Q: The target is a cyclic nucleotide-binding domain-containing protein from Alphaproteobacteria.

Target sequence: MPAPPRMNMLERDATLLWRTPLFSEIDPAQLKMLVFAAERRRLRPGQLLVRKEEVSHAAFVIIAGSVQVEVTGGSAIRHLKLGPGAIIGELALLTGKPSPVSIMAAEPLEVLKLTRELVERFISEFPEIGERMLHAWQRRVERSFADMRQMEALLRNREPAASGGASDNKSQNILHRNTKPA

Starting minibinder: MKEELLKYLEKNKSASDDVYIFLTELVEKGNFKKIRKIYKYFEEKKKEGAKPKEILSYLYDVIMEEDD

Modelled complex:
């Protein structure tokens, strides 16, 4: 006897949200309520989830399948693929700004659409969740900053020496203070 | 090299899926000047005490700027 599909889907989807850093500090029962309220969307391979410069006011959690990032000019980026548990559009959700990239389904895709209105209502009803989500967002920003810092350091070492042999420079850990002339 | 940067991003993608996507696109297109600009924005706004939401909003603005 198969269990009702909606019950199994809610449990699976709440587990996927719980795995993301953004929702990892939220009780599963509350996550199931968010999952139940969210719009579920299905896309075929090649369909766009988000078009560059599109205003969505939403984040999307991948619950089945995967997406590819479309490079400017319409080509999909084949090496960047995000699967179940990834969350797309946190910046759009937080800022309300258009998407800087196009994102398409790489295979049959199922996502949960978390609109700004839904998330704000959820936090309003459960203020302690809002605090946990804010802390999770703070940690994600700090991690993103660390990634960008490392990226800049790698670029500086590669660019000045055409990437030959300069990677052992201890200054990689301390960014050069040399400001660009204007 | 581009490949080296892409390997780094993939190993560290758990930080934020949006940031991972944006940085990967910039690396693929060779827009390293913008990556440095994004880092500079983060440093300045963090030193000013900007809140995480404000920092992310500035990140978006820099990402969407045309280079030049």
């Amino acid at each position: 006897m198969p269990a009702p599909p909606r019950m199994n889907m809610l449990e699976r989807d709440a587990t996927l949200l719980w795995r993301t850093p953004l929702f990892s500090e939220i009780d599963p029962a509350q996550l199931k309520m968010l999952v139940f309220a969210a719009e579920r969307r299905r896309l075929r391979p090649g369909q766009l989830l988000v078009r560059k410069e599109e205003v969505s006011h939403a984040a999307f959690v991948i619950i089945a399948g995967s997406v590819q990032v479309e490079v400017t000019g319409g080509s999909a980026i084949r090496h960047l693929k995000l699967g179940p548990g990834a969350i797309i559009g946190e910046l759009a959700l937080l800022t309300g700004k258009p998407s800087p990239v196009s994102i398409m389904a790489a295979e049959p895709l199922e996502v949960l659409k978390l609109t700004r209105e839904l998330v704000e209502r959820f936090i309003s009803e459960f203020p302690e969740i809002g605090e946990r989500m804010l802390h999770a967002w703070q940690r994600r920003v700090e991690r993103s900053f660390a990634d960008m810092r490392q990226m800049e350091a790698l670029l500086r070492n590669r660019e000045p020496a055409a990437s030959g042999g300069a990677s052992d420079n201890k200054s990689q850990n301390i960014l050069h203070r040399n400001t660009k002339p204007a | 090299m581009k490949e080296e940067l892409l390997k780094y991003l993939e190993k560290n993608k758990s930080a934020s899926d949006d940031v991972y996507i944006f940085l990967t696109e910039l690396v693929e297109k060779g827009n390293f000047k913008k990556i440095r600009k994004i880092y500079k924005y983060f440093e300045e706004k963090k030193k000013e005490g900007a809140k995480p939401k404000e920092i992310l909003s500035y990140l978006y603005d820099v990402i969407m700027e045309e280079d030049d």

A: Every structure and outcome here is a computed prediction, untested by experiment.

Q: What do the binder substitutions Asp17Met, Val19His and Leu56Ser do in the first round?

A: Predicted binding is about the same, so the starting design remains the parent sequence. Met17 trades a hydrogen bond to the target's Ile87 backbone for packing against Leu82, and His19 adds a hydrogen bond to target Ser144. The small Ser56 gives up most of leucine's contact with target Leu91 and Val141. Gains and losses may cancel.

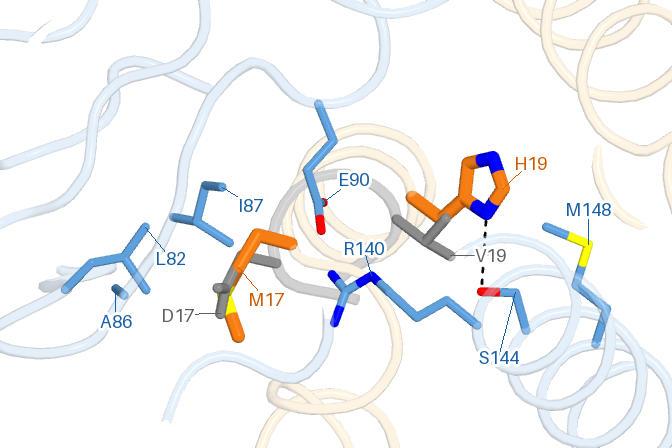
Asp17Met and Val19His, with old side chains gray, new ones orange, and target residues including Leu82, Ile87 and Ser144 blue. Throughout, dashed lines are the polar contacts of just the one model drawn; the discussion ignores those that don't recur across predictions.

Q: What about Leu9Asp, Ala15Glu and Asp18His?

A: The calculation disfavors them, and they are dropped. No reliable pose emerges, but in the parent sequence Leu9 rests against target Met151, and Asp18 hydrogen-bonds to the target backbone at Gly89, Glu90 and Leu91. A charge probably suits the first site poorly, and a bulky ring the second.

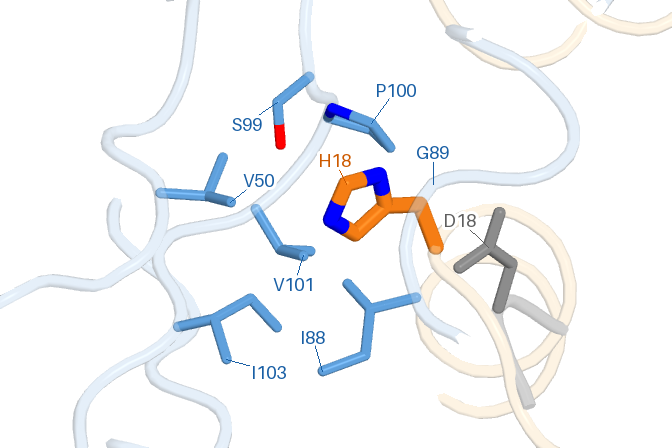
Asp18His with target Ile88, Gly89 and Pro100.

Q: And Asp18Val, Glu25Tyr, Ile55Ala and Ile63Ser?

A: This variant is predicted to bind far more weakly. Its placement is uncertain, so any explanation is inference. Valine cannot make Asp18's side-chain hydrogen bonds, and shrinking Ile55 and Ile63 would remove nonpolar surface that meets target Val141 and Pro100.

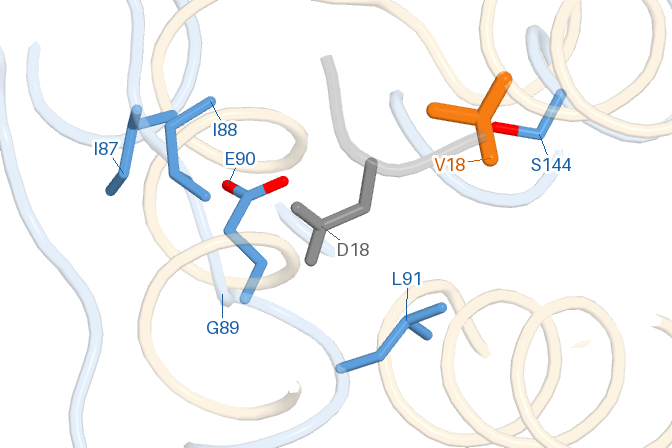
Asp18Val, laid onto the parent sequence's pose, with target Gly89, Glu90 and Leu91.

Q: How do Tyr8Phe and Pro52Asn fare?

A: They are computed to be neutral and are not kept. Phe8 loses the hydrogen bond to target Asp147 but preserves the ring's packing, suggesting that the hydroxyl is dispensable. Asn52 still meets target Val141, though no longer Gln138.

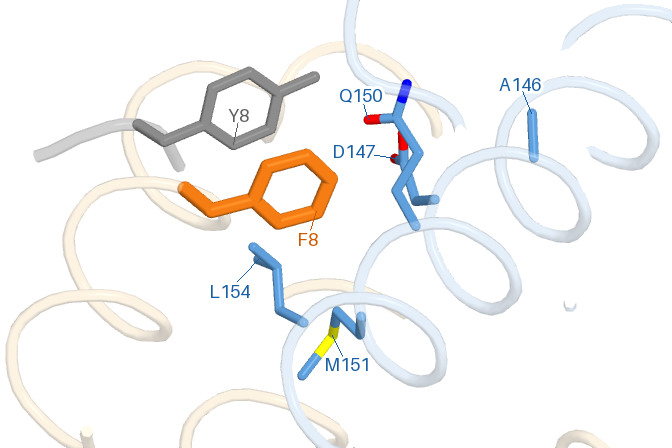
Tyr8Phe with target Asp147, Gln150, Met151 and Leu154.

Q: What happens with Tyr20Met, Phe32Met and Tyr60Gln?

A: Predicted binding weakens, with no trustworthy pose to inspect. In the parent sequence, Tyr20 covers target Leu80 and Leu82, Phe32 meets Leu155, and Tyr60 lies against Lys97 while hydrogen-bonding to the Pro98 backbone. Flexible chains may replace these broad rings poorly.

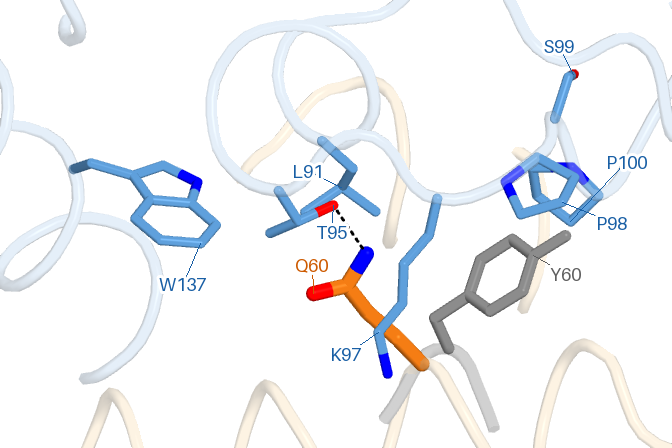
Tyr60Gln with target Lys97, Pro98 and Pro100.

Q: What about Asp18Glu with Tyr60Phe?

A: The pair is computed to be unfavorable, and its binding geometry is unresolved. Glutamate keeps the charge but may be too long for the target's Gly89 to Leu91 backbone, while phenylalanine lacks the hydroxyl that reaches target Pro98. Either could be responsible.

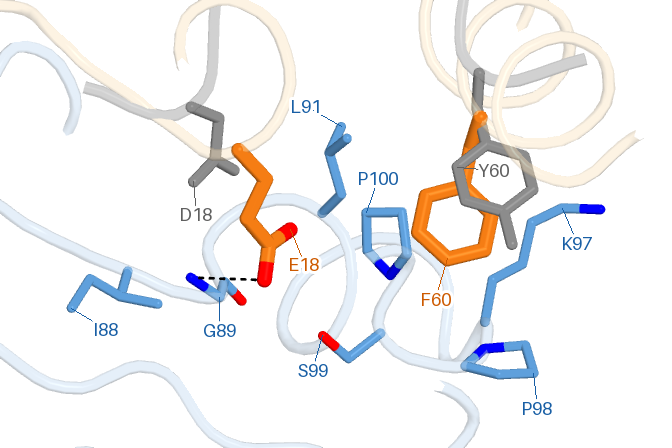
Asp18Glu and Tyr60Phe with target Gly89, Leu91 and Pro98.

Q: And Ile21Leu with Phe22Gly?

A: These are disfavored by the calculation, which finds no dependable pose. Glycine removes the side chain that covers target Leu91 and Pro100, and may also loosen the binder's second helix. Leucine could fit differently against target Val69, Leu82 and Val101.

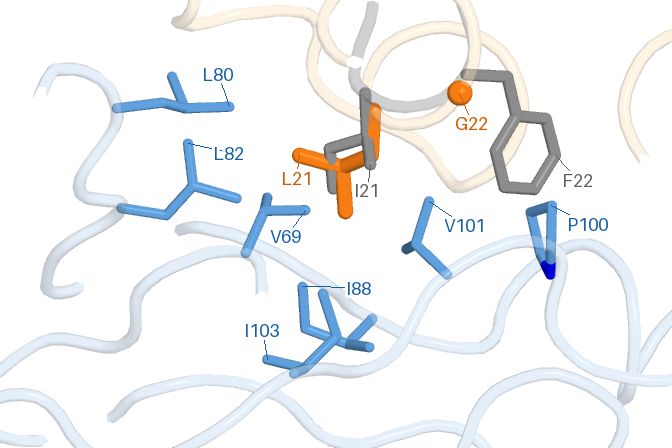
Ile21Leu and Phe22Gly with target Val69, Leu82, Pro100 and Val101.

Q: What comes of Ala15Tyr and Asp17Ile?

A: The calculation shows no real preference, so the parent sequence stays. Ile17 exchanges the hydrogen bond to target Ile87 for nonpolar contact with Leu82 and Ile88, while Tyr15 only grazes target Ser144. The binder shifts, bringing its first helix against target Met148.

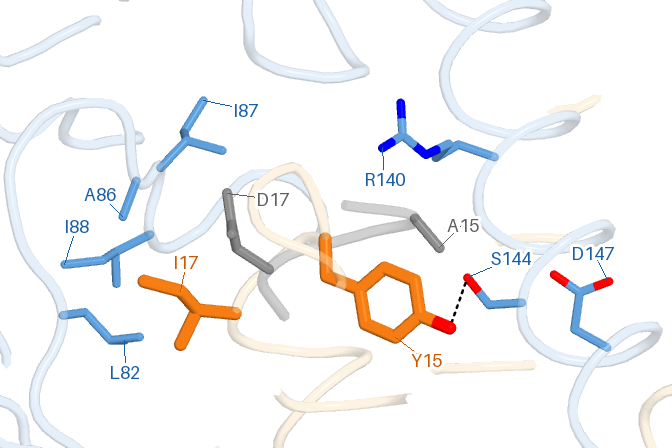
Asp17Ile and Ala15Tyr with target Leu82, Ile88 and Ser144.

Q: How about Leu6Ile and Leu59Ala?

A: Predicted binding is essentially unchanged, and neither is kept. Ile6 picks up target His79, while the short Ala59 no longer reaches target Met148, so one contact may offset the other.

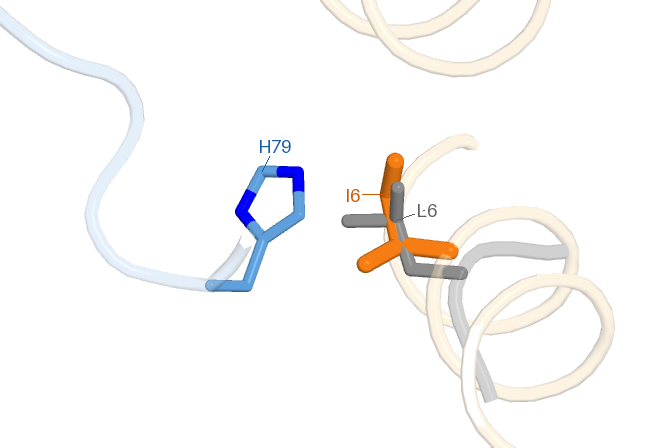
Leu6Ile with target His79.

Q: What do Leu5Met, Tyr8Phe and Ala15Gly do?

A: They are favored by the calculation, giving a new parent sequence. Their own contacts hardly explain it: Met5 and Phe8 keep target Met151 but lose Leu154, and Gly15 only brushes target Arg143. Nearby, however, the binder's Ser16 gains a backbone hydrogen bond to target Ser144, and Asp17 a salt bridge to target Arg140. Glycine may let the loop settle differently, though its effect is not isolated.

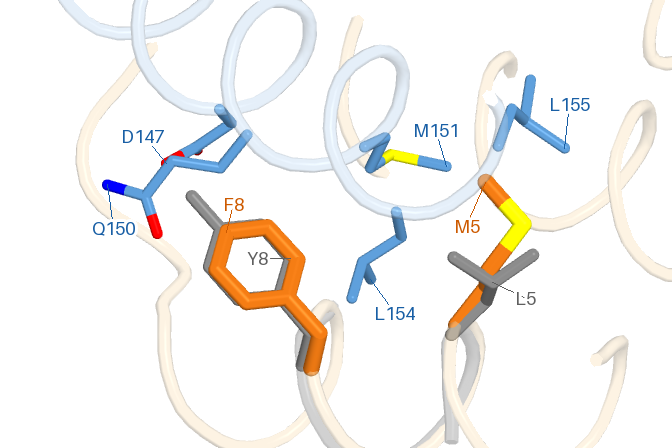
Tyr8Phe and Leu5Met, with the old binder laid onto the new pose, beside target Asp147, Met151 and Leu155.

Q: From there, what about Ser14His, Phe22Asp, Lys37Tyr and Ile55Phe?

A: The variant is predicted to bind more weakly and is set aside. His14 hydrogen-bonds to target Arg143, Phe55 meets target Val141, and Tyr37 makes no lasting contact. Asp22 loses most of the ring's packing against target Leu91 and Pro100, and a charge beside that nonpolar patch is a plausible cost.

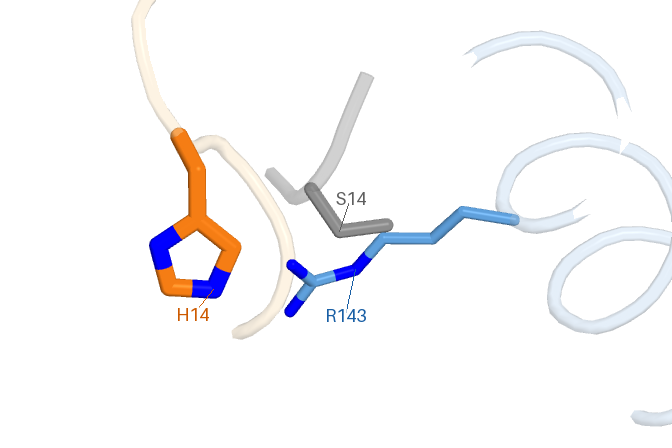
Ser14His and target Arg143, with the old binder laid onto the new pose.

Q: And Met5Leu, Asn12Arg, Phe22Leu and Glu25Ile?

A: This combination is predicted to bind far more tightly and becomes the parent sequence. Where Glu25 meets only target Val71, Ile25 spans Val71, Pro100 and Val101, a nonpolar surface that probably prefers it to a carboxylate. Leu22 keeps target Pro100, Leu5 lies against target Met151 and Leu154, and Arg12 scarcely reaches target Asp147. No single substitution can take the credit.

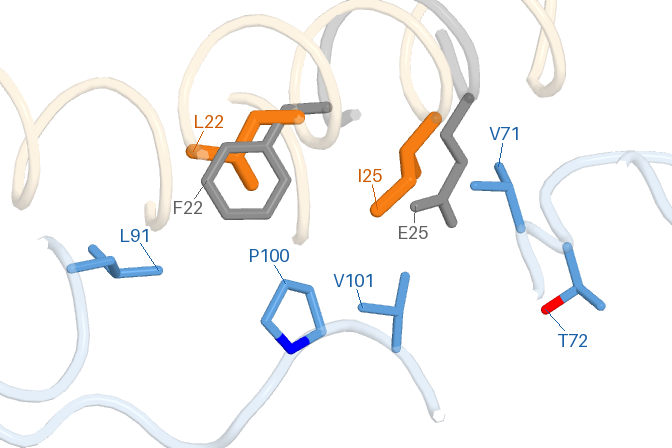
Glu25Ile and Phe22Leu with target Val71, Pro100 and Val101.

Q: How do Glu4Tyr, Tyr20Trp, Ile21Leu and Tyr60Ile compare?

A: They are computed to be unfavorable. Tyr4 forfeits a salt bridge to target Arg158, Trp20 loses target Leu80, and Leu21 swaps target Val101 for Leu80. Ile60 gives up both the hydrogen bond to target Pro98 and the packing against Pro100. Hydrophobicity alone seems a poor substitute for these particular fits.

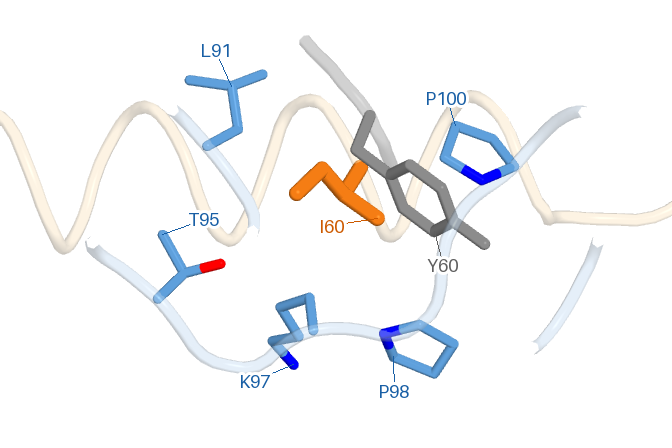
Tyr60Ile with target Leu91, Lys97, Pro98 and Pro100.

Q: What about Leu9Arg, Glu10Asp and Tyr60Phe?

A: The calculation strongly disfavors them. Arg9 abandons leucine's contact with target Met151, and Asp10 loses a marginal one with target Arg78. Phe60 retains the ring's packing but cannot hydrogen-bond to target Pro98. Both the charge at a nonpolar position and the missing hydroxyl may contribute.

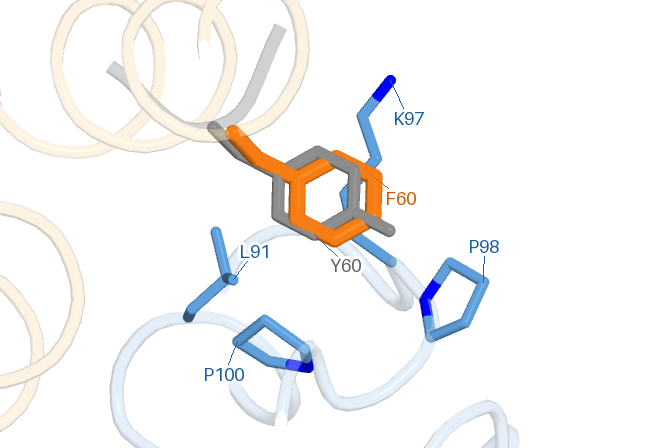
Tyr60Phe with target Leu91, Lys97, Pro98 and Pro100.

Q: What happens with Ser16Phe and Leu56Phe?

A: The pair is computed to be favorable and joins the parent sequence. Phe16 replaces a hydrogen bond to target Glu90 with packing against Glu90 and Arg140, whose carbon stems can support a ring. Leu56 meets target Glu90 and Leu91, whereas Phe56 reaches Leu91, Leu94, Arg140, Val141 and Ser144. The larger side chains probably fill this region more fully.

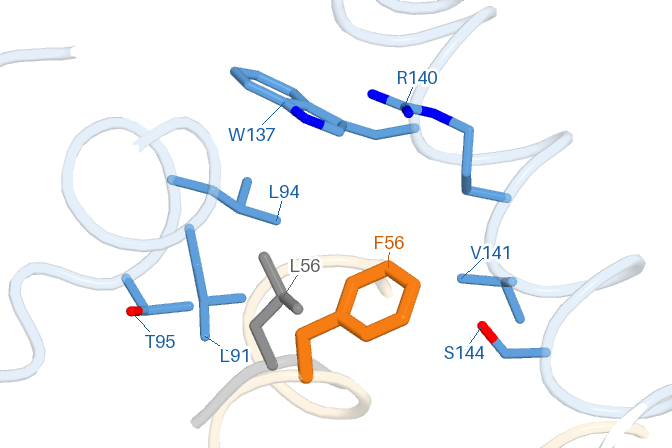
Leu56Phe with target Leu91, Leu94, Arg140, Val141 and Ser144.

Q: And Arg12Asn with Phe56Leu?

A: Predicted binding hardly moves, so the parent sequence stands. Asn12 loses arginine's salt bridge to target Asp147, and Leu56 only skims target Leu91, Leu94 and Thr95. The contacts do not readily explain this tolerance, although Phe16 gains target Trp137, and removing Arg12 may ease repulsion from target Arg143.

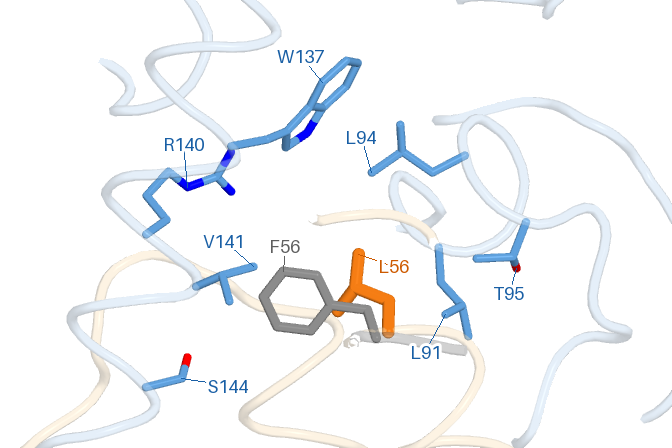
Phe56Leu with target Leu91, Leu94, Thr95 and Val141.

Q: How do Gly15Ala, Ile35Val and Phe42Met fare?

A: They are neutral in the calculation and are not carried forward. Ala15 keeps the backbone hydrogen bond to target Arg140, so glycine appears unnecessary here. Val35 and Met42 touch the same stretch of target helix around Met148 as their predecessors, suggesting some freedom in nonpolar shape.

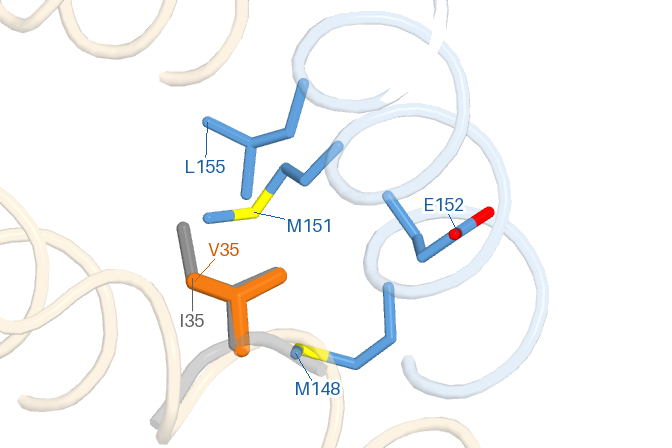
Ile35Val with target Met148, Met151, Glu152 and Leu155.

Q: What do Thr24Phe and Glu43Tyr do?

A: The variant is predicted to bind far more weakly. Phe24 meets target Val71 and Leu80 just as threonine does, and Tyr43 gains target Phe145, so the local contacts do not explain the drop. Elsewhere, Leu6 loses target Arg78 and Arg12 loses target Arg143, hinting that the added bulk disturbs the fit.

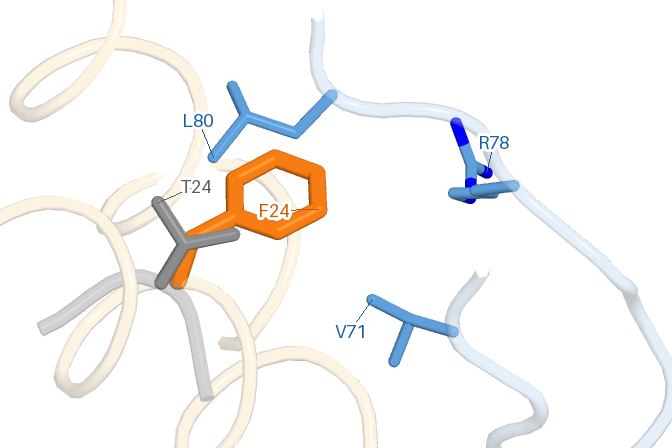
Thr24Phe with target Val71, Arg78 and Leu80.

Q: Which design is best overall?

A: The one that gains Ser16Phe and Leu56Phe, which is predicted to bind far more tightly than the start. It also carries Tyr8Phe, Asn12Arg, Ala15Gly, Phe22Leu and Glu25Ile, with position 5 back to leucine.

Final sequence: MKEELLKFLEKRKSGFDDVYILLTILVEKGNFKKIRKIYKYFEEKKKEGAKPKEIFSYLYDVIMEEDD

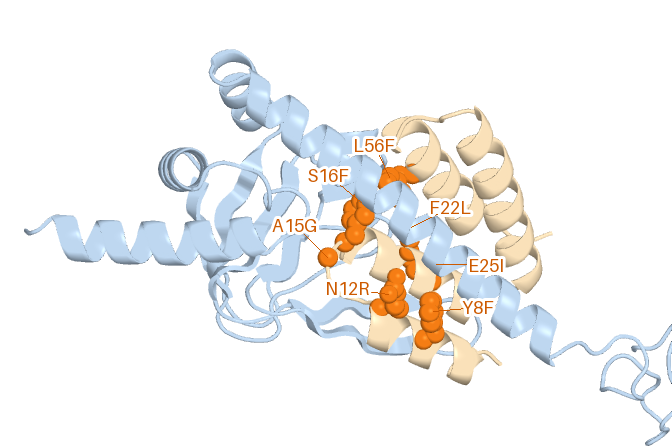
The final complex, with the target pale blue, the binder pale orange and side chains that differ from the start as orange spheres.

Q: What does this target want from a binder?

A: The predictions favor precise hydrogen bonds to the target backbone, surrounded by nonpolar packing. The binder's Asp18 engages target Gly89 to Leu91, and its Tyr60 engages target Pro98. Every variant replacing either is disfavored, though always alongside other substitutions.

For packing, they favor aliphatic side chains at binder positions 21, 22 and 25, over target Val71, Pro100 and Val101. The target helix from Phe145 to Leu155 takes nonpolar or aromatic residues at binder positions 5, 8, 35, 39 and 42. Phenylalanines at binder positions 16 and 56 are favored together near target Arg140, although 56 tolerates smaller residues. Around these patches, the binder's Glu4, Arg36, Lys46 and Asp61 meet opposite charges.

The predictions argue against combinations that put a charge at binder position 9, aspartate or glycine at 22, or large rings at both 24 and 43.